# Editing an antibody against an actinomycete transcriptional regulator

An arginine projected from a helix near the N-terminus of the target, a predicted transcriptional regulator from Actinomycetes, and faced the heavy chain of an antibody Fv. Every structure here, and every judgment of whether an edit helped binding, was computed rather than measured.

Target sequence: MGIGELSARTGVSARSLRYYEEQGLLFPGRTPAGHRRYSSDAAVRVLLVQRLFAAGLGSTEIAPLLPWLLGGSDGRAEGIESLRAHRRELEGRIMRLRDTAEILDEVLEEHAAS

Starting antibody: VH: QVQLVQSGAEVKKPGASVKVSCKASGYNFSKYGLSWVRQAPGQGIEWMGWIFPLFGYTNYAQKVQGRVTMTTDRSTSTAYMDLRSLRSDDTAVYYCARDSGSYDSDDDDAYWFDVWGQGTTVTVSS VL: DVVMTQSPLSLPVTLGQPASISCRSSQSLLEDDGSNSLNWFQQRPGQSPRRLIYKASNRASGVPDRFSGSGSGTDFTLKISRVEAEDVGFYYCMQSQELPLTFGGGTKVEIK

The predicted pose of the binder on its target:
């Protein structure tokens, strides 16, 4: 499929698809005429990449996970630990945001009650 | 054989909601995208959005954005389209249709809507 | 949004004669893989649509060879070499290059 059709199947802009290629997350092939060509499984790869970005991972963290997450077994133990480490980092950020919200609650209590 | 079977006709009042189901059989439901389209009486076909069941990812047409939710139940191979705040111009036949050329295809022929549901008539009237 | 314009809107045909339906897009549907993201669908009276043509010129499985698609870029044609009674209904082109997916307004084929 071409880049337009991949974009339509994933909802990811053509600009972002080119960025994924630059980051080593997407590997288009070529037709005999030299045109960029995506295989039928590219849509799922793109959607997985988008999901991992939404979870707060960067491209360098995502790239080594893809072979395992797309059905391979290579790097499973390292991949699981990477995701667990990221989850722990997110939990720390959640705790800090809760602390910040409590400070705002105190300010509101001090000033709204009057 | 590959089939999409939709729920029955619905009559609704303006402001109500409707939830149309689309049960898939004969293929790996989670590995194919599924679109919803509608056809108002005497009019053409309008795409409403799609869902990719494996990840639950959706994309909605701007005209229905904020009023539509598309979901799946992978355990029953069923897709759902929930349209809220119904208006008279939502009166249409609603179809689900499968996107082909997903994981189960070993060639590069990716094409849209190779299988359609039978349609669900939704009538919105006072 | 990509606008798809079909002509004619109504096409009365004599049984056994050829029919030709035009579809024009507001932008080129030629992809970077050399294919065109243009599809044709048939809707018989009282039925769901079915796919006829994908990538502008490829017949879907089970579609009779009297149906053919041609064109590239912005101008596309669906041809029926010899219209049969079962070909009565509506025909729609659809672009699949960008969201939202958009259809032509349809062409009604009927026997005169």
């Amino acid at each position: 499929m071409g880049i337009g059709e991949l974009s339509a199947r994933t909802g990811v802009s053509a600009r972002s698809l080119r960025y994924y290629e630059e980051q080593g997350l997407l590997f288009p092939g070529r037709t005999p005429a030299g045109h960029r060509r995506y295989s039928s499984d590219a849509a799922v790869r793109v959607l997985l990449v988008q999901r991992l970005f939404a979870a707060g991972l960067g491209s360098t963290e995502i790239a080594p996970l893809l072979p395992w997450l797309l059905g391979g077994s290579d790097g499973r133990a390292e991949g699981i630990e990477s995701l667990r480490a990221h989850r722990r980092e997110l939990e720390g950020r959640i705790m800090r945001l809760r602390d910040t919200a409590e400070i705002l609650d105190e300010v509101l209590e001090e000033h709204a009650a009057s | 054989q590959v089939q999409l079977v939709q729920s029955g006709a619905e009559v609704k009042k303006p402001g109500a909601s409707v939830k149309v189901s689309c049960k898939a059989s004969g293929y790996n439901f989670s590995k194919y995208g599924l679109s919803w389209v509608r056809q108002a009486p005497g009019q053409g076909i309008e795409w409403m959005g799609w869902i990719f069941p494996l990840f639950g990812y959706t994309n909605y047409a701007q005209k229905v954005q904020g009023r539509v939710t598309m979901t799946t139940d992978r355990s029953t191979s069923t897709a759902y389209m929930d349209l809220r705040s119904l208006r008279s111009d939502d009166t249409a036949v609603y179809y689900c249709a499968r996107d082909s050329g997903s994981y189960d295809s070993d060639d590069d022929d990716a094409y849209w809507f190779d299988v359609w549901g039978q349609g669900t008539t939704v009538t919105v009237s006072s | 949004d990509v606008v798809m314009t079909q002509s004619p809107l109504s096409l009365p045909v004599t049984l056994g004669q050829p029919a030709s339906i035009s579809c024009r897009s507001s932008q080129s549907l030629l992809e970077d893989d050399g294919s065109n993201s243009l599809n044709w669908f048939q809707q018989r009276p009282g039925q769901s649509p079915r796919r006829l043509i994908y990538k502008a010129s490829n017949r879907a499985s089970g579609v009779p060879d009297r149906f053919s698609g041609s064109g590239s870029g912005t101008d596309f044609t669906l041809k029926i070499s010899r219209v049969e009674a079962e070909d009565v209904g509506f025909y729609y082109c659809m672009q699949s290059q960008e969201l939202p997916l958009t259809f032509g307004g349809g062409t009604k084929v009927e026997i005169k």

The prefixes H: and L: mark the antibody's heavy and light chains, and unprefixed residues belong to the target. Numbering is sequential along each chain.

That arginine was Arg9. In the starting model, H:Trp50 and H:Trp112 packed against it, while the aromatic rings of CDR-H2 covered a helix bearing Val44, Leu47, Leu48 and Arg51. CDR-H3 reached Ser40, and an acidic stretch of CDR-L1 met the target's N-terminus.

Design 1. Introducing H:S102G + H:D107S raised the predicted affinity. Both CDR-H3 residues had only brushed Ser40. H:Gly102 now grazed Val44 too, H:Ser107 made no steady contact, and H:Phe55 stopped packing on Val44. These shifts explained little, though glycine may have let the loop settle closer. Both edits were carried forward.

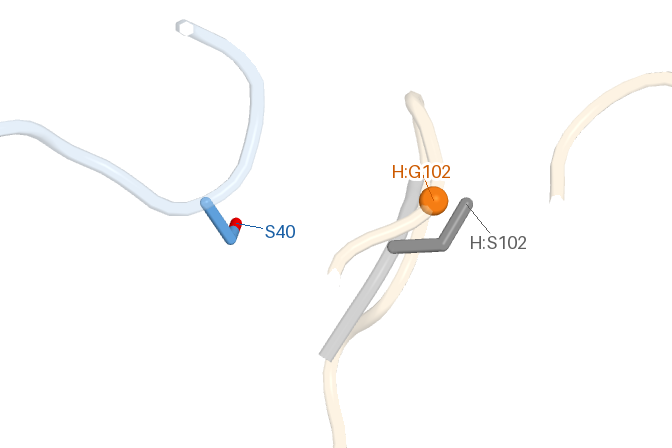
H:S102G beside Ser40, with old side chains gray, new ones orange and target residues blue in the close-ups. Each close-up shows one of several predicted models, with close polar atoms joined by dashes; the text goes by what most predictions agree on, which may be fewer bonds.

Design 2. H:G33S was a predicted improvement on the running best. This CDR-H1 glycine had made no steady contact, whereas serine lightly touched Arg9. A small polar side chain plausibly filled spare room beside the arginine. The edit was kept.

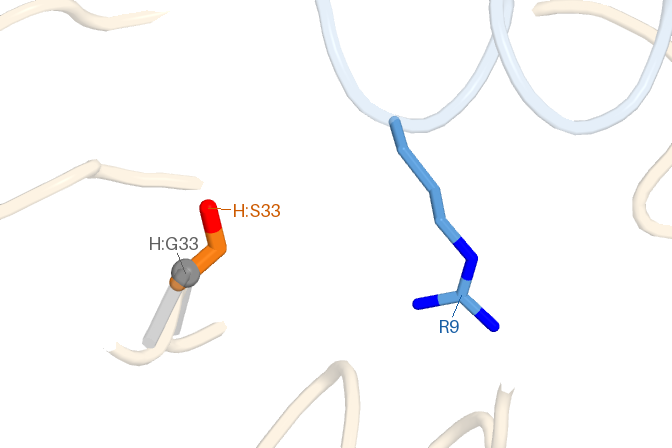
H:G33S near Arg9.

Design 3. Where H:S33E + L:G34T were made, the computed affinity fell sharply. H:Ser33 had grazed Arg9, and L:Gly34 had grazed His35. The variant had no reliable docked structure, leaving the cause open. Glutamate might seem a natural partner for arginine, but it may have been too long, or threonine may have strained CDR-L1.

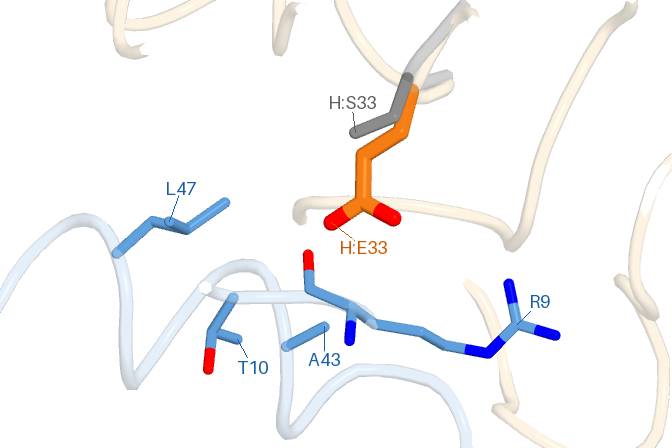
H:S33E laid onto the earlier design's pose, with Arg9, Thr10, Ala43 and Leu47.

Design 4. As a variant of the running best, H:D106S + H:A110P was predicted to bind more strongly. H:Ser106 brushed Ser40, where aspartate had made no steady contact. H:Pro110 gave up alanine's backbone hydrogen bond to Arg9 and only grazed Met1 and Arg9. The contacts did not explain the gain; proline may have stiffened CDR-H3, or losing a charge may have eased repulsion within this acidic loop. Both edits were retained.

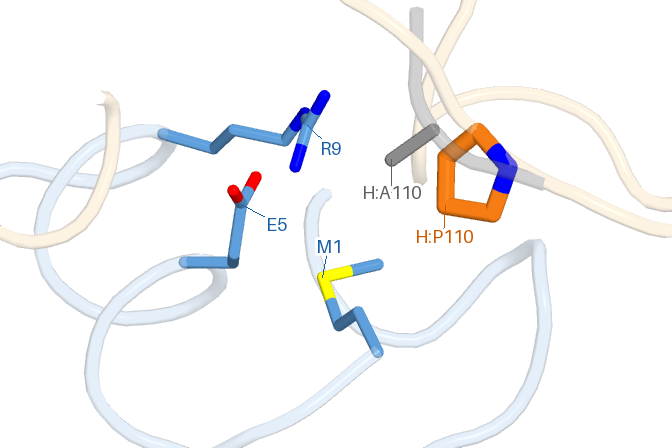
H:A110P with Met1, Glu5 and Arg9.

Design 5. With L:D33N + L:Q97Y, modelled binding weakened greatly. L:Asp33 had packed on Met1, Gly2 and Arg37 and hydrogen-bonded to the Gly2 backbone; asparagine made only glancing contacts. L:Tyr97, like the glutamine before it, touched the target lightly. L:Glu31 lost its bond to the Ile3 backbone and sat near the like-charged Glu5. Either edit could have unsettled CDR-L1, and both were discarded.

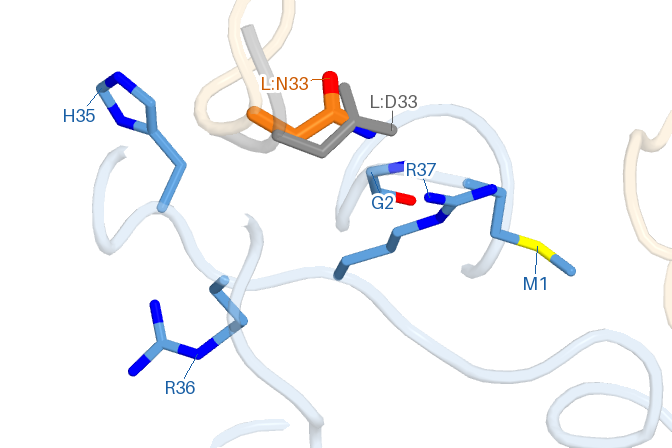
L:D33N with Met1, Gly2, His35, Arg36 and Arg37.

Design 6. Introducing H:Y103W + H:S105D lowered the predicted affinity. In the running best, the backbone of H:Tyr103 was hydrogen-bonded to that of Ser40, but tryptophan made no steady contact. H:Asp105 still brushed Ser40 but lost serine's touch on Asp41, perhaps through charge repulsion. H:Ser107 gained a backbone bond to Ser40, while H:Asp99 stopped packing on Arg9, suggesting that the loop had shifted.

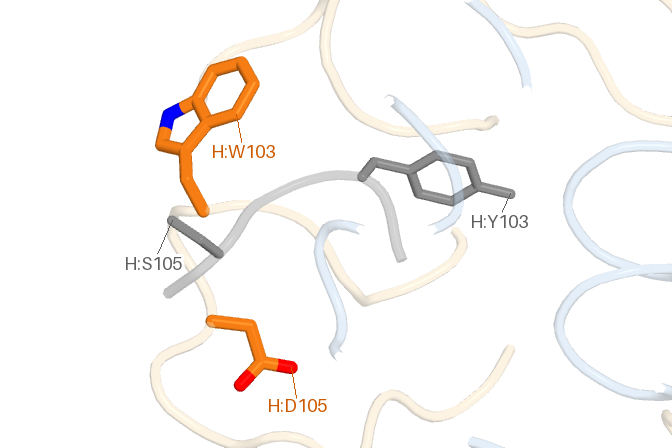
H:Y103W + H:S105D, with the old binder laid onto the new pose and no target residue close enough to draw.

Design 7. H:G101Y + H:G102W was a computed regression from the running best. H:Tyr101 packed on Ala43 and Val44, where glycine had merely grazed Arg9 and Ser40. However, H:Gly102 had by now been bonding backbone to backbone with Ser40 and Val44, and tryptophan only brushed Ser40. H:Asp99 again lost its packing on Arg9. The bulky rings probably held the main chain away from the target.

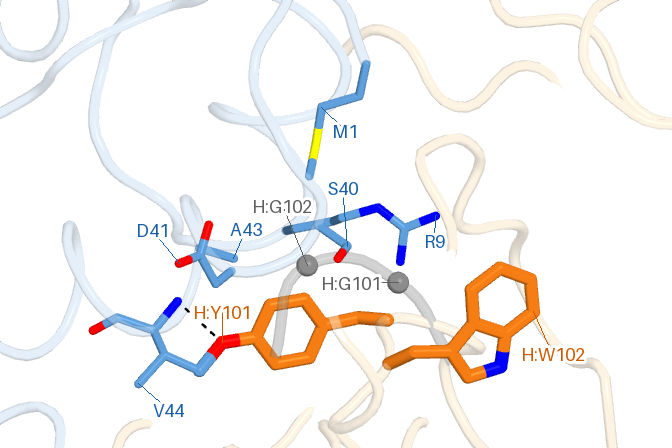
H:G101Y + H:G102W with Arg9, Ser40, Ala43 and Val44.

Design 8. Where H:Y111W + L:D33N were made, the expected affinity slipped. Either ring at H:111 only grazed Arg9. L:Asn33 still packed on Gly2, but lost aspartate's hydrogen bond there and its packing on Met1 and Arg37. Together with design 5, this suggested that a negative charge suited this spot near the target's arginines, although L:D33N was never tested alone.

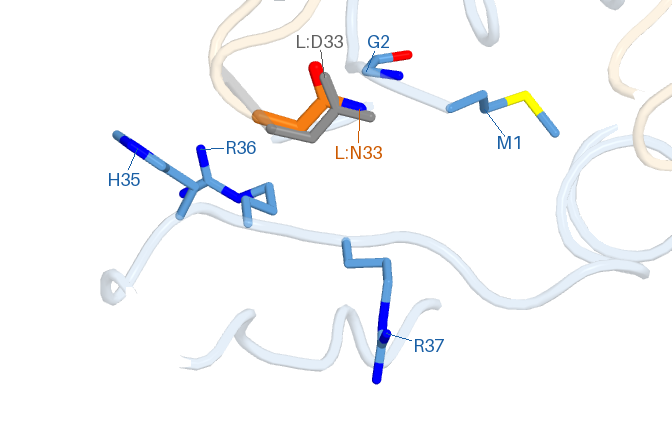
L:D33N with Met1, Gly2, His35, Arg36 and Arg37.

Design 9. The variant H:G101W + H:W112V was predicted to be a far weaker binder. H:Trp112 had hydrogen-bonded to Glu5 and packed on Ala8 and Arg9, while H:Gly101 had sat lightly against Arg9 and Ser40. No trustworthy pose emerged. Valine has neither the indole's broad face nor its NH donor, but crowding at H:101 could also have been responsible.

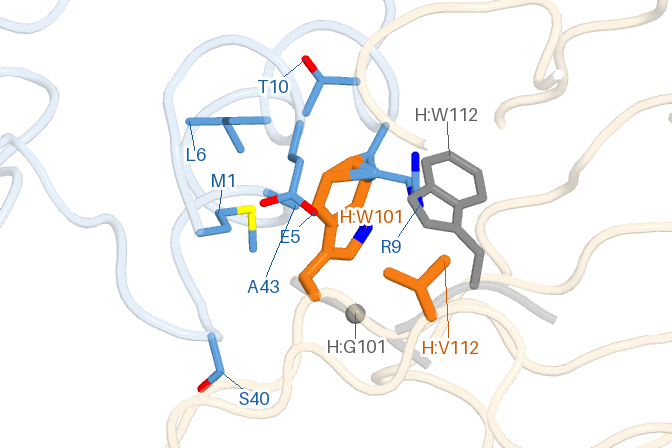
H:G101W + H:W112V with Glu5, Arg9, Thr10 and Ser40.

Design 10. With H:W50K + H:Y111M, predicted binding dropped steeply. H:Lys50 hydrogen-bonded to the backbones of Ala8 and Arg9 but lacked tryptophan's packing on Arg9 and Thr10. H:Met111 lost tyrosine's faint touch on Arg9. H:Asp99 lost both its packing and its salt bridge with Arg9, and H:Phe55 left Leu48. A positive charge in place of a ring probably made a poor neighbour for the arginine.

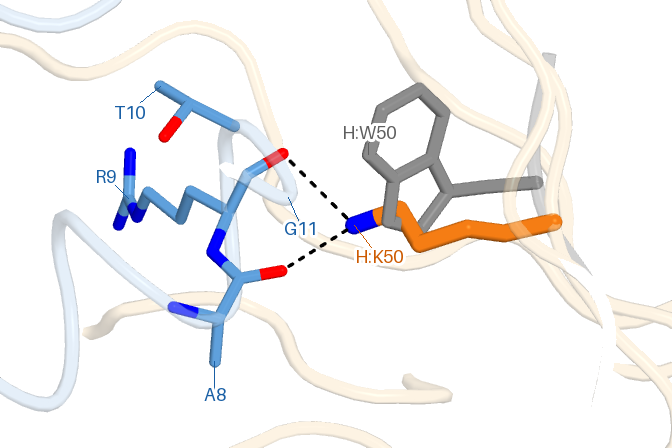
H:W50K with Ala8, Arg9, Thr10 and Gly11.

Design 11. Introducing H:Y103L reduced the modelled affinity. Leucine packed on Val44, and H:Pro110 gained packing on Arg9, but the backbone bond from H:103 to Ser40 disappeared. So did the packing of H:Asp99 on Arg9 and of L:Ser37 on Glu5. Since tryptophan had also lost the Ser40 bond, tyrosine's particular shape may have held the loop in place.

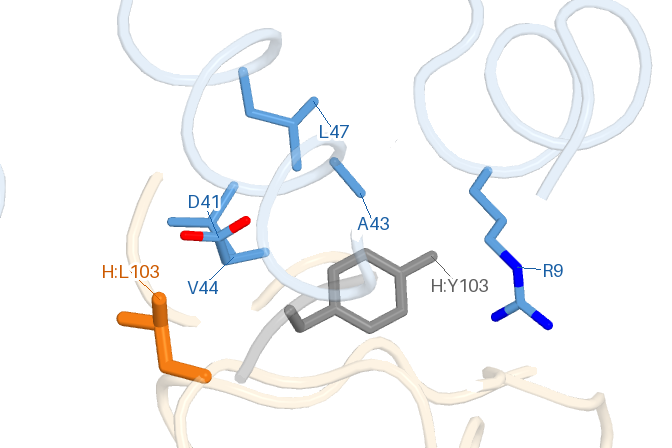
H:Y103L with Arg9, Asp41, Ala43, Val44 and Leu47.

Design 12. H:P110A + L:S37Y was a large predicted step back from the running best. The restored alanine only brushed Glu5 and Arg9. L:Ser37 had hydrogen-bonded to Glu5; tyrosine still packed there but bonded to the Gly2 backbone instead. L:Glu31 lost its packing on Gly4 and its bond to the Glu5 backbone, and H:Asp99 its packing on Arg9. The ring may have crowded CDR-L1, though proline's removal could also have contributed.

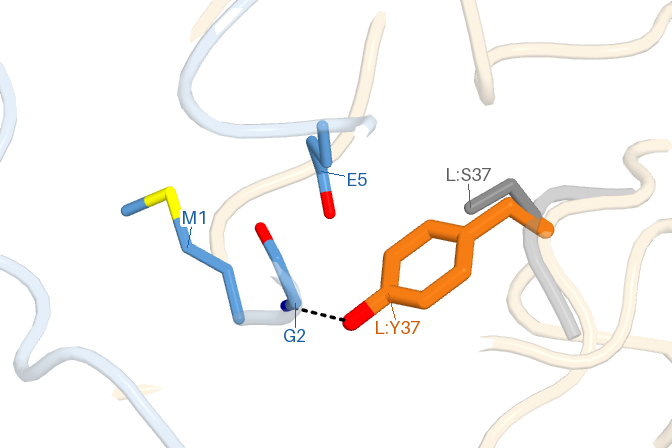
L:S37Y with Met1, Gly2 and Glu5.

Design 13. Where H:S105K + L:D33P were made, the computed affinity declined. H:Lys105 turned serine's light touches into a salt bridge with Asp41 and a backbone bond to Ser40. L:Pro33, however, packed on His35 in place of aspartate's N-terminal contacts, and L:Asp32 lost its hold on Ile3. The disruption of CDR-L1 probably outweighed anything the salt bridge offered.

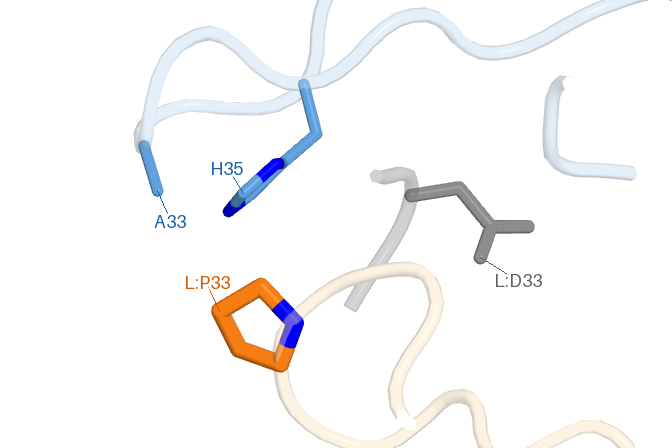
L:D33P near Ala33 and His35, with the old binder laid onto the new pose.

Design 14. As a variant of the running best, H:Y57L + H:S106N was expected to bind more weakly. H:Tyr57 in CDR-H2 had packed on Gln50 and Arg51 and hydrogen-bonded to the Arg51 backbone. Leucine, shorter and without a hydroxyl, packed only on Leu47. H:Asn106 brushed Ser40 just as serine had, making the lost tyrosine the likelier cause.

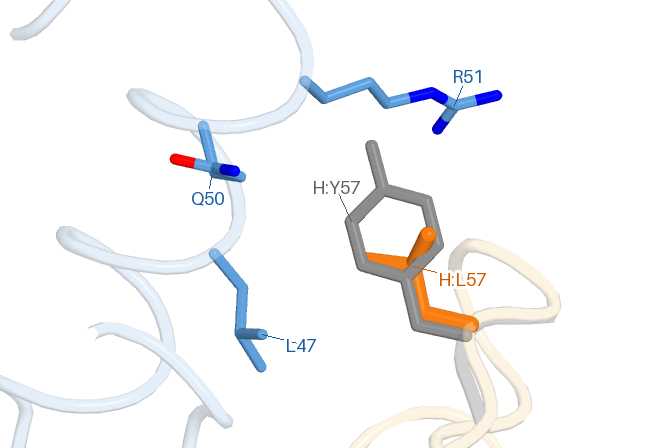
H:Y57L with Leu47, Gln50 and Arg51.

Design 15. With L:D32L + L:D33Q, predicted binding weakened severely. The aspartates had hydrogen-bonded to the backbones of Ile3 and Gly2, and the variant could not be placed on the target with confidence. Exposed NH groups at the start of a helix often welcome carboxylates, which may explain why the neutral pair fared poorly.

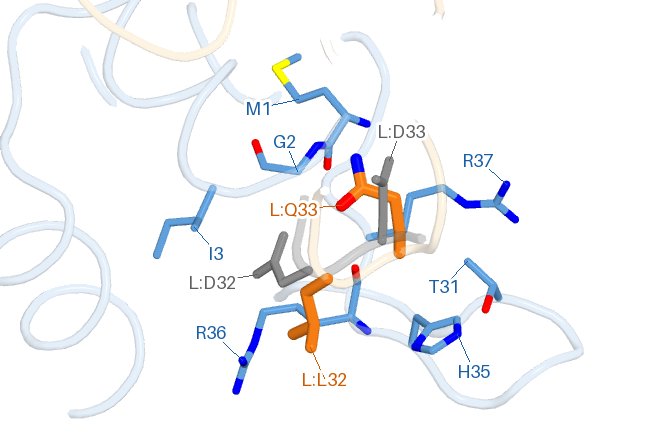
L:D32L + L:D33Q laid onto the earlier design's pose, with Met1, Gly2, Ile3, His35, Arg36 and Arg37.

The best overall was design 4, carrying H:G33S + H:S102G + H:D106S + H:D107S + H:A110P. It had a confidently modelled interface and was predicted to bind far better than the starting antibody.

Final antibody: VH: QVQLVQSGAEVKKPGASVKVSCKASGYNFSKYSLSWVRQAPGQGIEWMGWIFPLFGYTNYAQKVQGRVTMTTDRSTSTAYMDLRSLRSDDTAVYYCARDSGGYDSSSDDPYWFDVWGQGTTVTVSS VL: DVVMTQSPLSLPVTLGQPASISCRSSQSLLEDDGSNSLNWFQQRPGQSPRRLIYKASNRASGVPDRFSGSGSGTDFTLKISRVEAEDVGFYYCMQSQELPLTFGGGTKVEIK

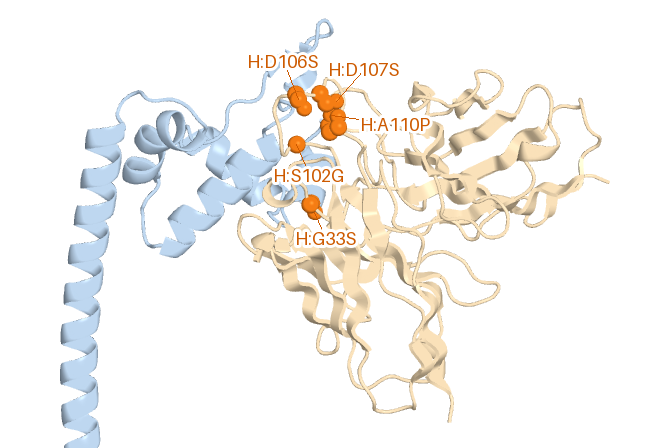
The whole final complex, with the target pale blue, the binder pale orange and side chains that differ from the start as orange spheres.

Most edits came in pairs, so individual preferences remained inferences. Around Arg9, the predictions favored tryptophans at H:50 and H:112, a salt bridge from H:Asp99 and a small serine at H:33. At the N-terminus they favored the acidic trio L:Glu31, L:Asp32 and L:Asp33, with serines at L:37 and L:96 bonding to Glu5. The Leu47 to Arg51 patch suited aromatics: H:Phe52, H:Phe55 and H:Tyr57. Near Ser40 and Val44, the models preferred a close backbone approach, with glycines at H:101 and H:102, tyrosine at H:103 and possibly support from H:Pro110. They argued against adding bulk at those glycines or L:37, neutralizing the CDR-L1 aspartates, putting a positive charge beside Arg9, and trading established hydrogen bonds for new hydrophobic packing.